User: The target is a glyoxalase/bleomycin resistance/extradiol dioxygenase family protein from Fluviispira.

Target sequence: MAKQIFVNLPVLDLNKSKDFFKKIGFKFNKKYTDNNAACLALGKNIFVMILSNDFFKNFTKKHISNAKNSTEVLVAISFESKKKIDSIMSKALKAGASKSRDPQDLGYMYSQSFEDLDGHIWELFWMNEKKMAIELKKMRKNQK

Starting binder: MKLFKLEDDDEEDKPILLYAAKQIVAIGRKKGLTGKENREKMKKILREYAKNSNARLIAKLARFGVKLIEDNPDKPLDEVFALFMADLAQ

Modelled complex:
């Protein structure tokens, strides 16, 4: 079983990106945050490293893609409630994020999405487990 | 014997420390700095990280790397990198 995840994303202006993520309420580990990289500690074993382009080049021979013009990856994070998701979205838009799409509310799942300053897509979602169980029970009954 | 010491407040961050250490080693290997002849170039890189980083534990890791290179003059850098990672993982 995996122990941790470290997602590494290149950013054009590390200082502006640090300010952006701080404004949306994401926590940095300052002991591992400098002019080359910043450590977003999103959960106990969930880390996103944002790296300057010059530092990111040390880890690949490929060109660094432009996330404003091309999508390779989407980072999806589950949160405890719709209220938490709405709070993060409000702060992200005020801090300069772009709205990626309209909110989705399926009753059993709620999600919103933003693009950060570099165009990386962040999806925030919440699953209502009680409502999911009800929908599965309805599906089983209809399959009789 | 464990050579790199973390204070109690820093122990919960050990996974991040090990990841940062792995990135330092990866940079040296990407630049082809694996033999004895590369010790001075690798020390220069590590000293620049230590001098220019305001991330307390990144600077401390870089200084530890310099010390291990200096304390192991007869080993190729690949072996020093292995000692670096093994000590940090303890």
């Amino acid at each position: 079983m995996a122990k941790q995840i470290f997602v590494n994303l290149p950013v054009l202006d590390l200082n502006k990106s640090k300010d952006f993520f701080k404004k949306i309420g994401f926590k940095f580990n300052k002991k591992y945050t400098d002019n080359n990289a910043a450590c977003l500690a999103l959960g106990k074993n969930i880390f996103v490293m944002i790296l300057s382009n010059d530092f990111f080049k040390n880890f690949t021979k490929k060109h660094i893609s432009n996330a404003k013009n091309s999508t390779e990856v989407l980072v999806a994070i589950s949160f405890e409630s719709k209220k938490k998701i709405d709070s993060i979205m409000s702060k992200a838009l005020k801090a300069g994020a772009s709205k990626s799409r309209d909110p989705q509310d399926l009753g059993y799942m709620y999600s919103q999405s933003f693009e950060d300053l570099d165009g990386h897509i962040w999806e925030l979602f919440w699953m209502n487990e009680k409502k999911m169980a009800i929908e599965l029970k309805k599906m089983r009954k209809n399959q009789k | 014997m464990k050579l790199f010491k973390l204070e109690d407040d820093d122990e919960e961050d050990k996974p991040i420390l090990l990841y940062a250490a792995k990135q330092i080693v990866a940079i040296g290997r990407k630049k082809g700095l694996t033999g004895k002849e590369n010790r001075e170039k690798m020390k220069k890189i590590l000293r620049e990280y230590a001098k220019n980083s305001n991330a307390r534990l990144i600077a401390k890791l870089a200084r530890f790397g310099v010390k291990l290179i200096e304390d192991n003059p007869d080993k190729p850098l690949d072996e020093v990198f292995a000692l670096f990672m093994a000590d940090l993982a303890q």

Advisor: All the structures and outcomes here are predicted by computation, and none is measured.

User: What happens with I to Y at position 16 and Y to V at position 19?

Advisor: In the binder's first helix, I16 rests against target N29, Y32, C39 and F47, while Y19 touches target F6 and hydrogen-bonds to N8. The design ranks far lower, with no reliable binding pose. Tyrosine may crowd the first site, or valine may fall short of the second.

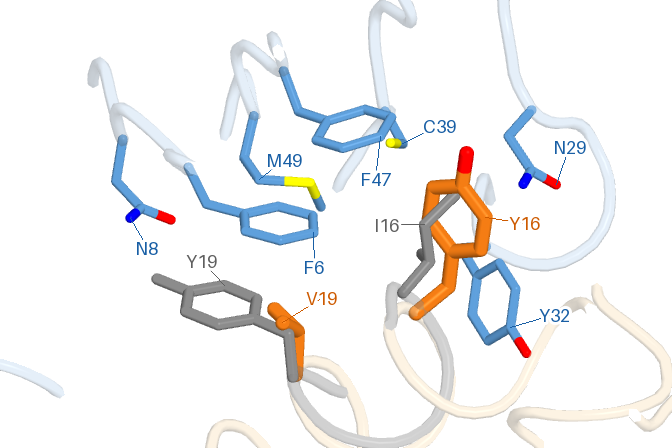
Positions 16 (I to Y) and 19 (Y to V) near target F6, Y32 and F47, with old side chains gray, new ones orange and target residues blue. These views use one predicted model apiece and draw its polar contacts as dashes; the description keeps to bonds found in a majority of the models.

User: What about D to W at position 9 and Y to M at position 49?

Advisor: Binder D9, in a loop, grazes target K31, and Y49, in the second helix, brushes target N36 and F55. This ranks lower and the pose becomes uncertain. Such faint contacts don't explain the drop.

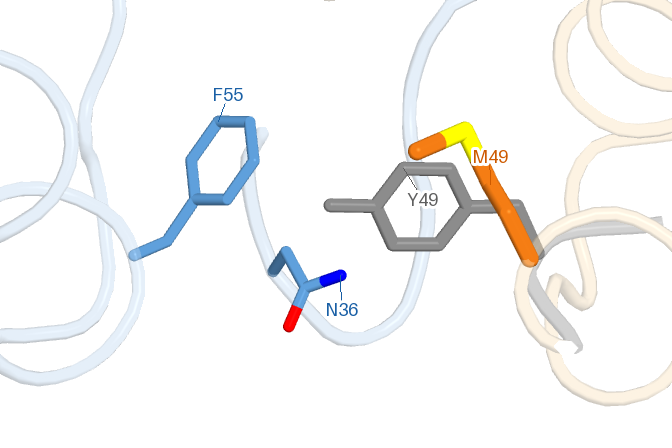
Y to M at position 49, beside target N36 and F55.

User: And D to Y at position 10 with S to N at position 53?

Advisor: Both sit in binder loops, D10 forming a salt bridge with target K31 and S53 a hydrogen bond with target D34. The pair ranks far lower, without a dependable pose. Tyrosine cannot supply the negative charge, and asparagine may fit less neatly than serine.

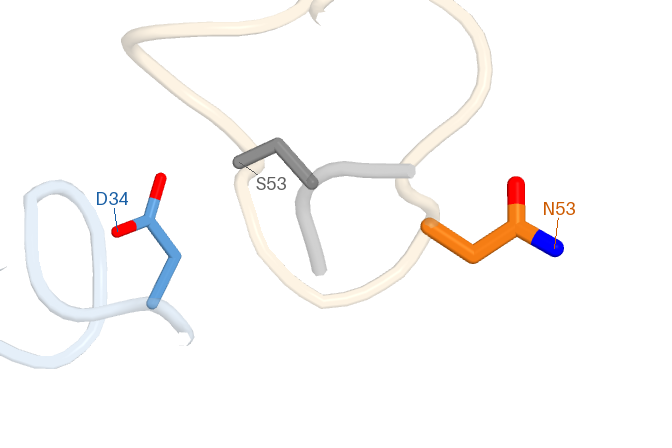
S to N at position 53, overlaid on the parent's pose beside target D34.

User: How do Q to E at position 23 and R to Y at position 56 fare?

Advisor: Binder Q23 lies against target F59, and R56, in the third helix, touches target K31 despite their shared positive charge. They rank far lower, leaving the binder's placement unclear. A negative charge beside a phenylalanine ring may be costly, though either mutation could be responsible.

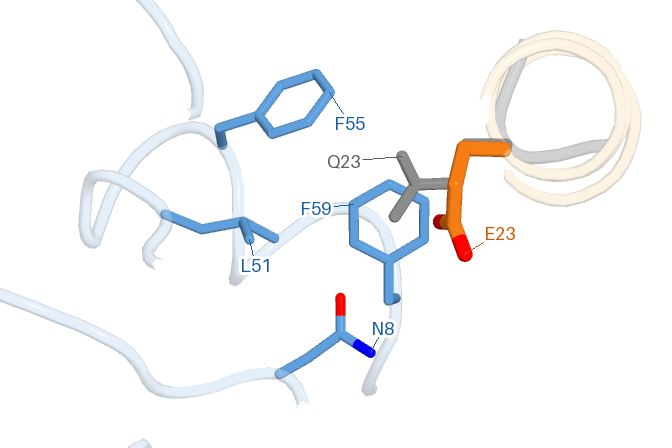
Q to E at position 23, near target L51, F55 and F59.

User: Suppose R to Y at position 56 comes with P to Y at position 15.

Advisor: Binder R56 contacts target K31, and P15, early in the first helix, contacts target Q4. The result ranks far lower, with no trustworthy pose. Proline may help shape the start of that helix, but its role isn't isolated.

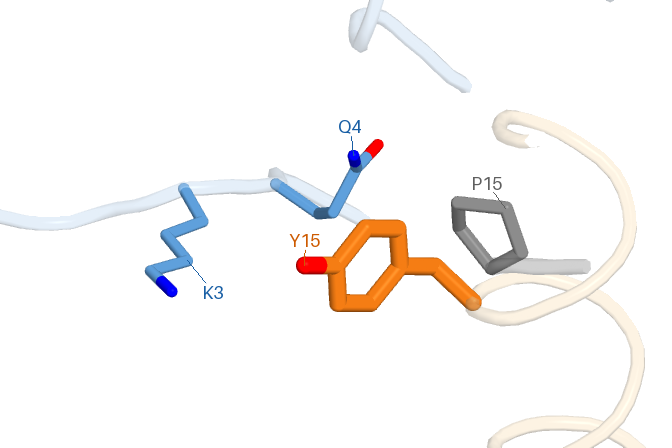
P to Y at position 15, beside target K3 and Q4.

User: What of Y to K at position 19 and A to Q at position 26?

Advisor: Binder Y19 meets target F6 and N8, and A26 meets target F59. This design ranks far lower and finds no settled pose. Both mutations put long polar side chains against target phenylalanines, which plausibly prefer nonpolar partners.

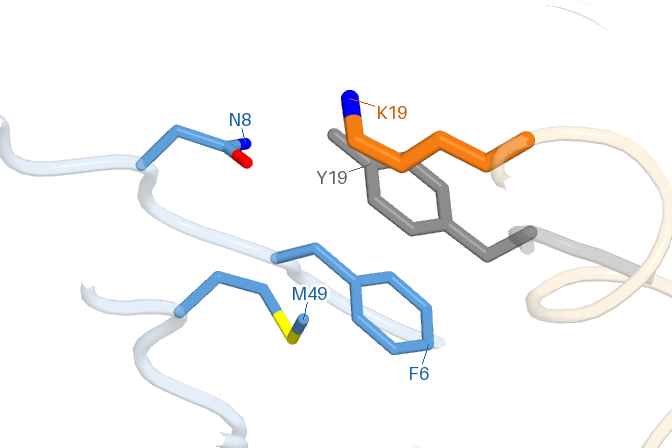
Y to K at position 19, near target F6, N8 and M49.

User: Take L to F at both positions 17 and 57.

Advisor: Both binder leucines touch target Y32, and L57 also contacts target K31, with a hydrogen bond between their backbones. The double mutation ranks far lower, with an unresolved pose. The rigid rings may overcrowd the space around Y32.

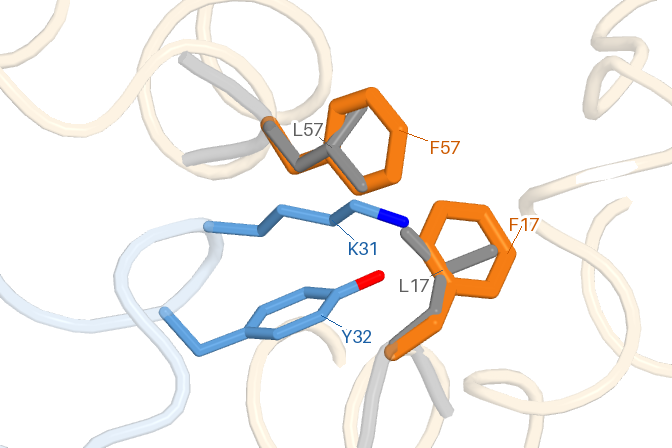
L to F at positions 17 and 57, around target K31 and Y32.

User: What about Y to F at position 19 and L to G at position 57?

Advisor: Binder Y19 engages target F6 and N8, while L57 leans on target K31 and Y32. This ranks higher and becomes the parent sequence. F19 gives up the bond to N8 but touches target F6 and M49, and G57 keeps only the backbone bond. Binder A20 now reaches target Y32, while S53 loses its packing against target D34. A nonpolar ring may suit F6 and M49, but the credit could belong to either mutation.

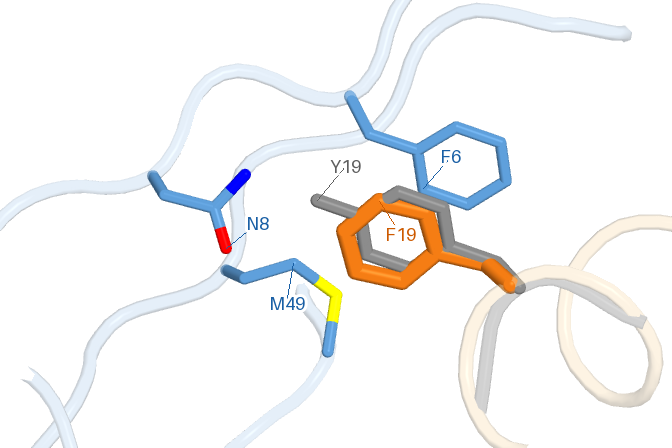
Y to F at position 19, near target F6, N8 and M49.

User: And K to E at position 5 with Y to R at position 49?

Advisor: Binder K5, in a loop, has no lasting target contact, and Y49 only skims target N36 and F55. The design ranks higher, so both mutations join the parent sequence. R49 forms a salt bridge with target D34 and lies against F55, and binder D9 gains a salt bridge with target K31. E5 stays out of contact. Arginine's long chain and positive tip seem suited to this spot, though E5 could contribute indirectly.

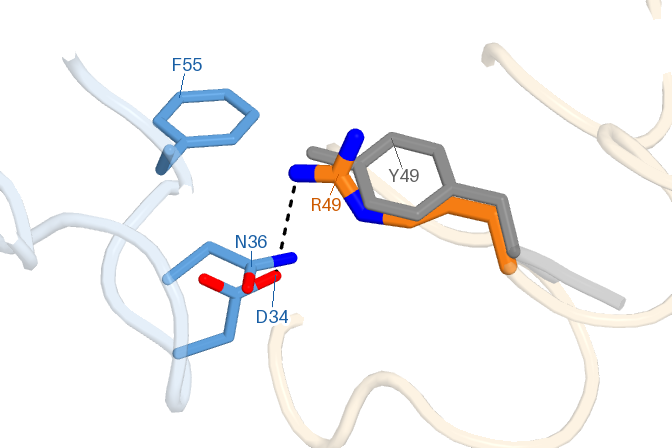
Y to R at position 49, near target D34, N36 and F55.

User: How about G to M at position 57 and F to Y at position 81?

Advisor: Binder G57 has just its backbone bond to target K31, and F81, in the fourth helix, makes no stable target contact. Together they rank higher, giving a new parent sequence. M57 keeps the bond and adds packing against target K31 and Y32, while Y81 remains off the interface. Binder D9 loses its bonds to target K31, and D13 its packing there. Flexible methionine plausibly fills the space without crowding it, although Y81 may matter too.

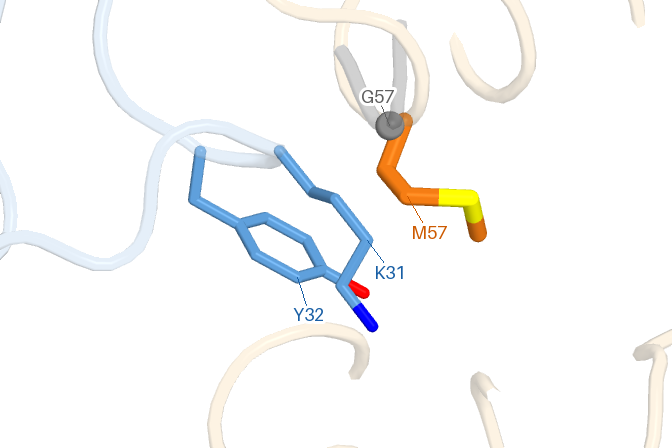
G to M at position 57, beside target K31 and Y32.

User: What do K to E at position 30 and I to E at position 58 do?

Advisor: Binder K30 hydrogen-bonds to the backbone of target K57 and T60, and binder I58 sits against target Y32. They rank far lower, and no clear pose emerges. Glutamate may be repelled by backbone oxygens at the first site, and it replaces a hydrophobic contact with a charge at the second.

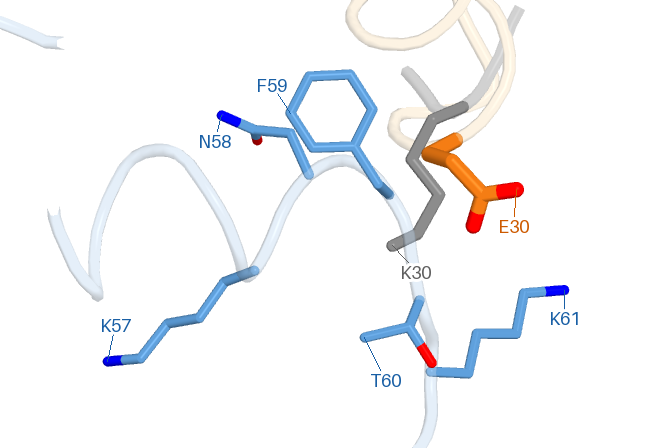
K to E at position 30, near target K57, N58 and T60.

User: Consider F to M at position 19 with R to Y at position 56.

Advisor: Binder F19 touches target F6 and M49, and R56 touches target K31. This one ranks lower. M19 retains only F6, and Y56 still contacts K31, without the charge repulsion. Binder Q23 gains target F55, while I27 loses target F59. Losing the ring at 19 may hurt, but every design with Y56 so far also ranks lower, so both are suspects.

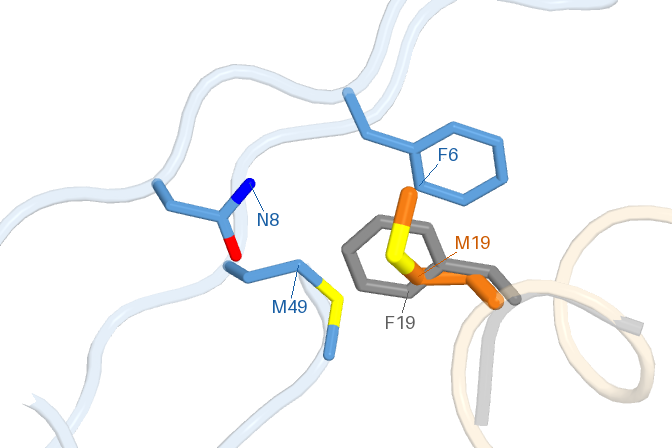
F to M at position 19, near target F6, N8 and M49.

User: What about D to E at position 10 and A to E at position 26?

Advisor: Binder D10 pairs with target K31, and A26 rests on target F59. The combination ranks lower. E10 merely grazes K31, and E26 still touches F59. Binder D9 gains a backbone hydrogen bond to target K31, while S53 loses packing against target D34. The lost salt bridge and the charge beside F59 are both plausible costs.

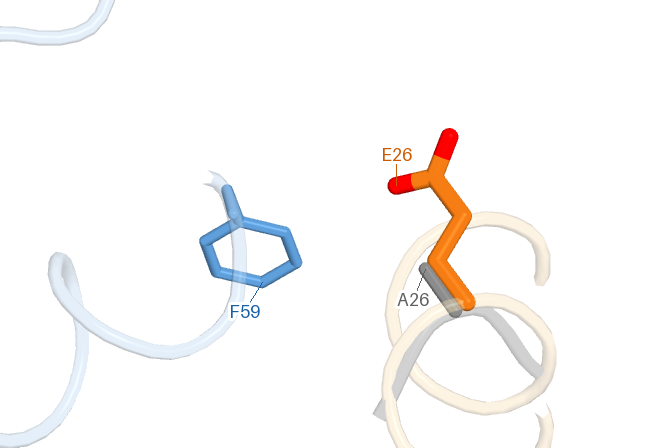
A to E at position 26, beside target F59.

User: And A to N at position 55 with I to Y at position 58?

Advisor: Binder A55, in a loop, nestles against target Y32, T33 and D34, and I58 also touches Y32. The design ranks far lower, lacking a convincing pose. Both replacements are larger and more polar, which this close fit may not accommodate.

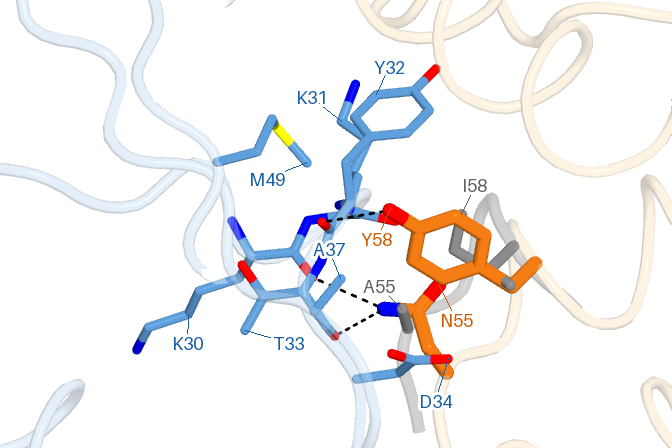
A to N at position 55 and I to Y at position 58, around target Y32, T33 and D34.

User: How do I to V at position 16 and N to F at position 54 compare?

Advisor: Binder I16 contacts target N29, Y32, C39 and F47, while N54, in a loop, lightly brushes target T33, D34 and N35. They rank far lower, with the pose in doubt. Valine may underfill its site, or phenylalanine may disturb the binder's loop.

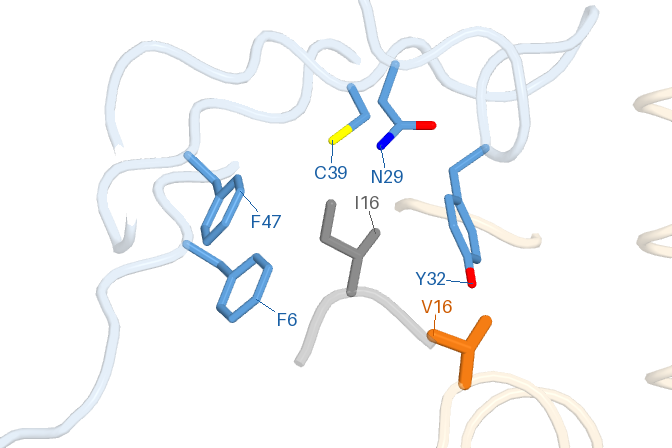
I to V at position 16, overlaid on the parent's pose near target Y32, C39 and F47.

User: What if I to V at position 16 comes with K to R at position 31?

Advisor: Binder I16 has those same contacts, and binder K31, in the first helix, just grazes target N58. This ranks about level with the parent sequence, which stays unchanged. V16 loses N29 but keeps Y32, C39 and F47, and R31 still only grazes N58. Valine seems tolerated, pointing to F54 as the likelier problem in the previous design.

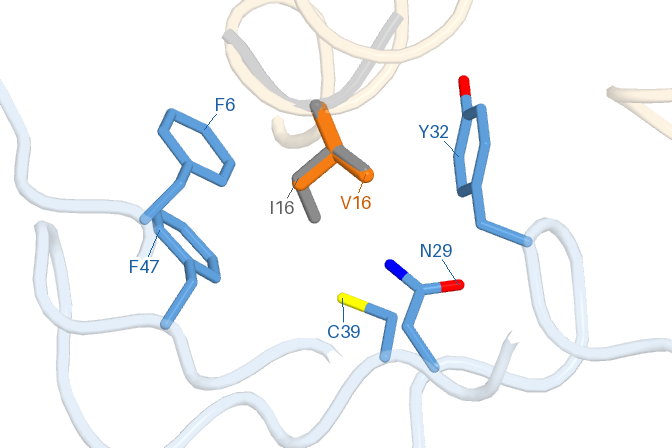
I to V at position 16, near target N29, Y32, C39 and F47.

User: What about S to R at position 53 and N to Y at position 54?

Advisor: Binder S53 hydrogen-bonds to target D34, and N54 skims target T33, D34 and N35. The pair ranks far lower and has no reliable pose. Although arginine could complement D34's charge, this loop may need compact residues, consistent with the other designs altering it.

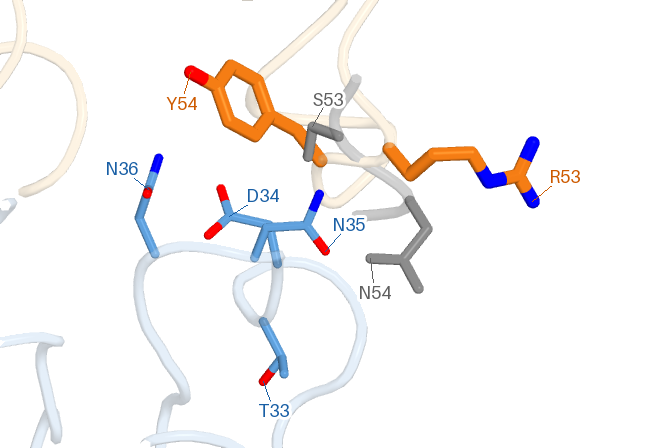
S to R at position 53 and N to Y at position 54, near target T33, D34 and N35.

User: And I to Q at position 16 with I to V at position 58?

Advisor: Binder I16 meets target N29, Y32, C39 and F47, and I58 meets Y32. This design ranks lower. Q16 keeps only Y32 and F47, V58 still touches Y32, and binder D9 gains a backbone hydrogen bond to target K31. Polar glutamine probably suits this hydrophobic patch poorly, though the smaller V58 may contribute.

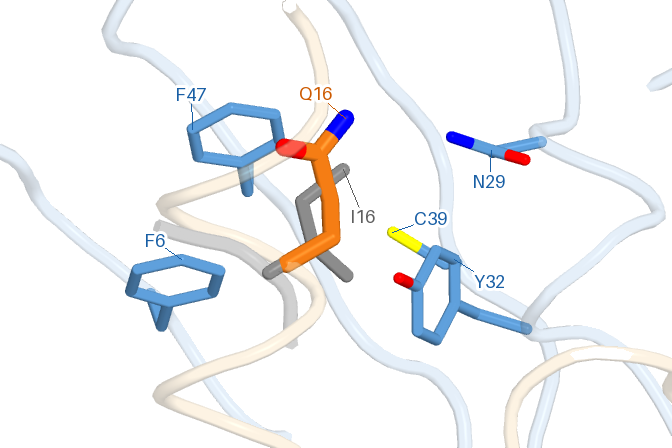
I to Q at position 16, near target Y32, C39 and F47.

User: How do F to Y at position 19 and K to M at position 30 fare?

Advisor: Binder F19 touches target F6 and M49, and binder K30 bonds to the backbone of target K57 and T60. The ranking is essentially unchanged, and the parent sequence stays. Y19 trades M49 for the hydrogen bond to target N8, while M30 replaces its hydrogen bonds with packing against target T60 and K61. Both exchanges may be roughly even, or their effects may cancel.

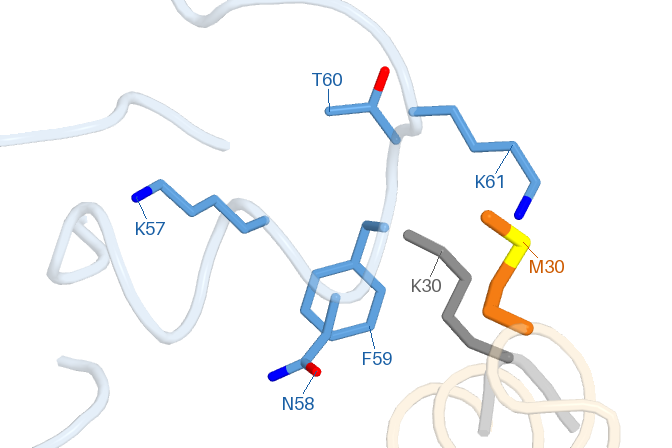
K to M at position 30, near target K57, T60 and K61.

User: Which design is best overall?

Advisor: The one carrying E5, F19, R49, M57 and Y81. It ranks far higher than the start, and its interface is predicted with confidence.

Final binder: MKLFELEDDDEEDKPILLFAAKQIVAIGRKKGLTGKENREKMKKILRERAKNSNARMIAKLARFGVKLIEDNPDKPLDEVYALFMADLAQ

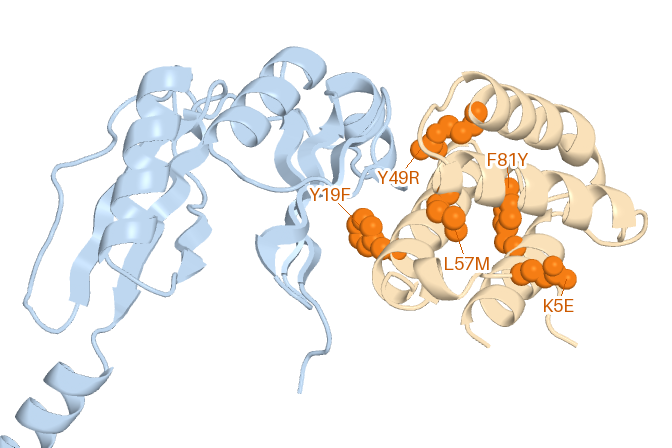
The final complex, with the target pale blue, the binder pale orange and side chains that differ from the start as orange spheres.

User: What does this target want from a binder?

Advisor: The predictions favor hydrophobic packing around target Y32, from binder I16, L17, A20, A55, M57 and I58. Position 16, which also reaches target C39 and F47, suits isoleucine or valine. Position 19 suits an aromatic ring against target F6, and binder Q23, A26 and I27 cover target F59.

Around that core, the predictions favor binder D10 and D13 pairing with target K31, a backbone bond from position 57 to that same lysine, and binder R49 and S53 engaging target D34. Position 30 appears to accept lysine or methionine.

Designs rank lower with added bulk around target Y32, larger residues at binder positions 53 to 55, tyrosine at 56, or glutamate facing target F59 or Y32, or at position 30. Because the mutations come in pairs, these preferences remain inferences.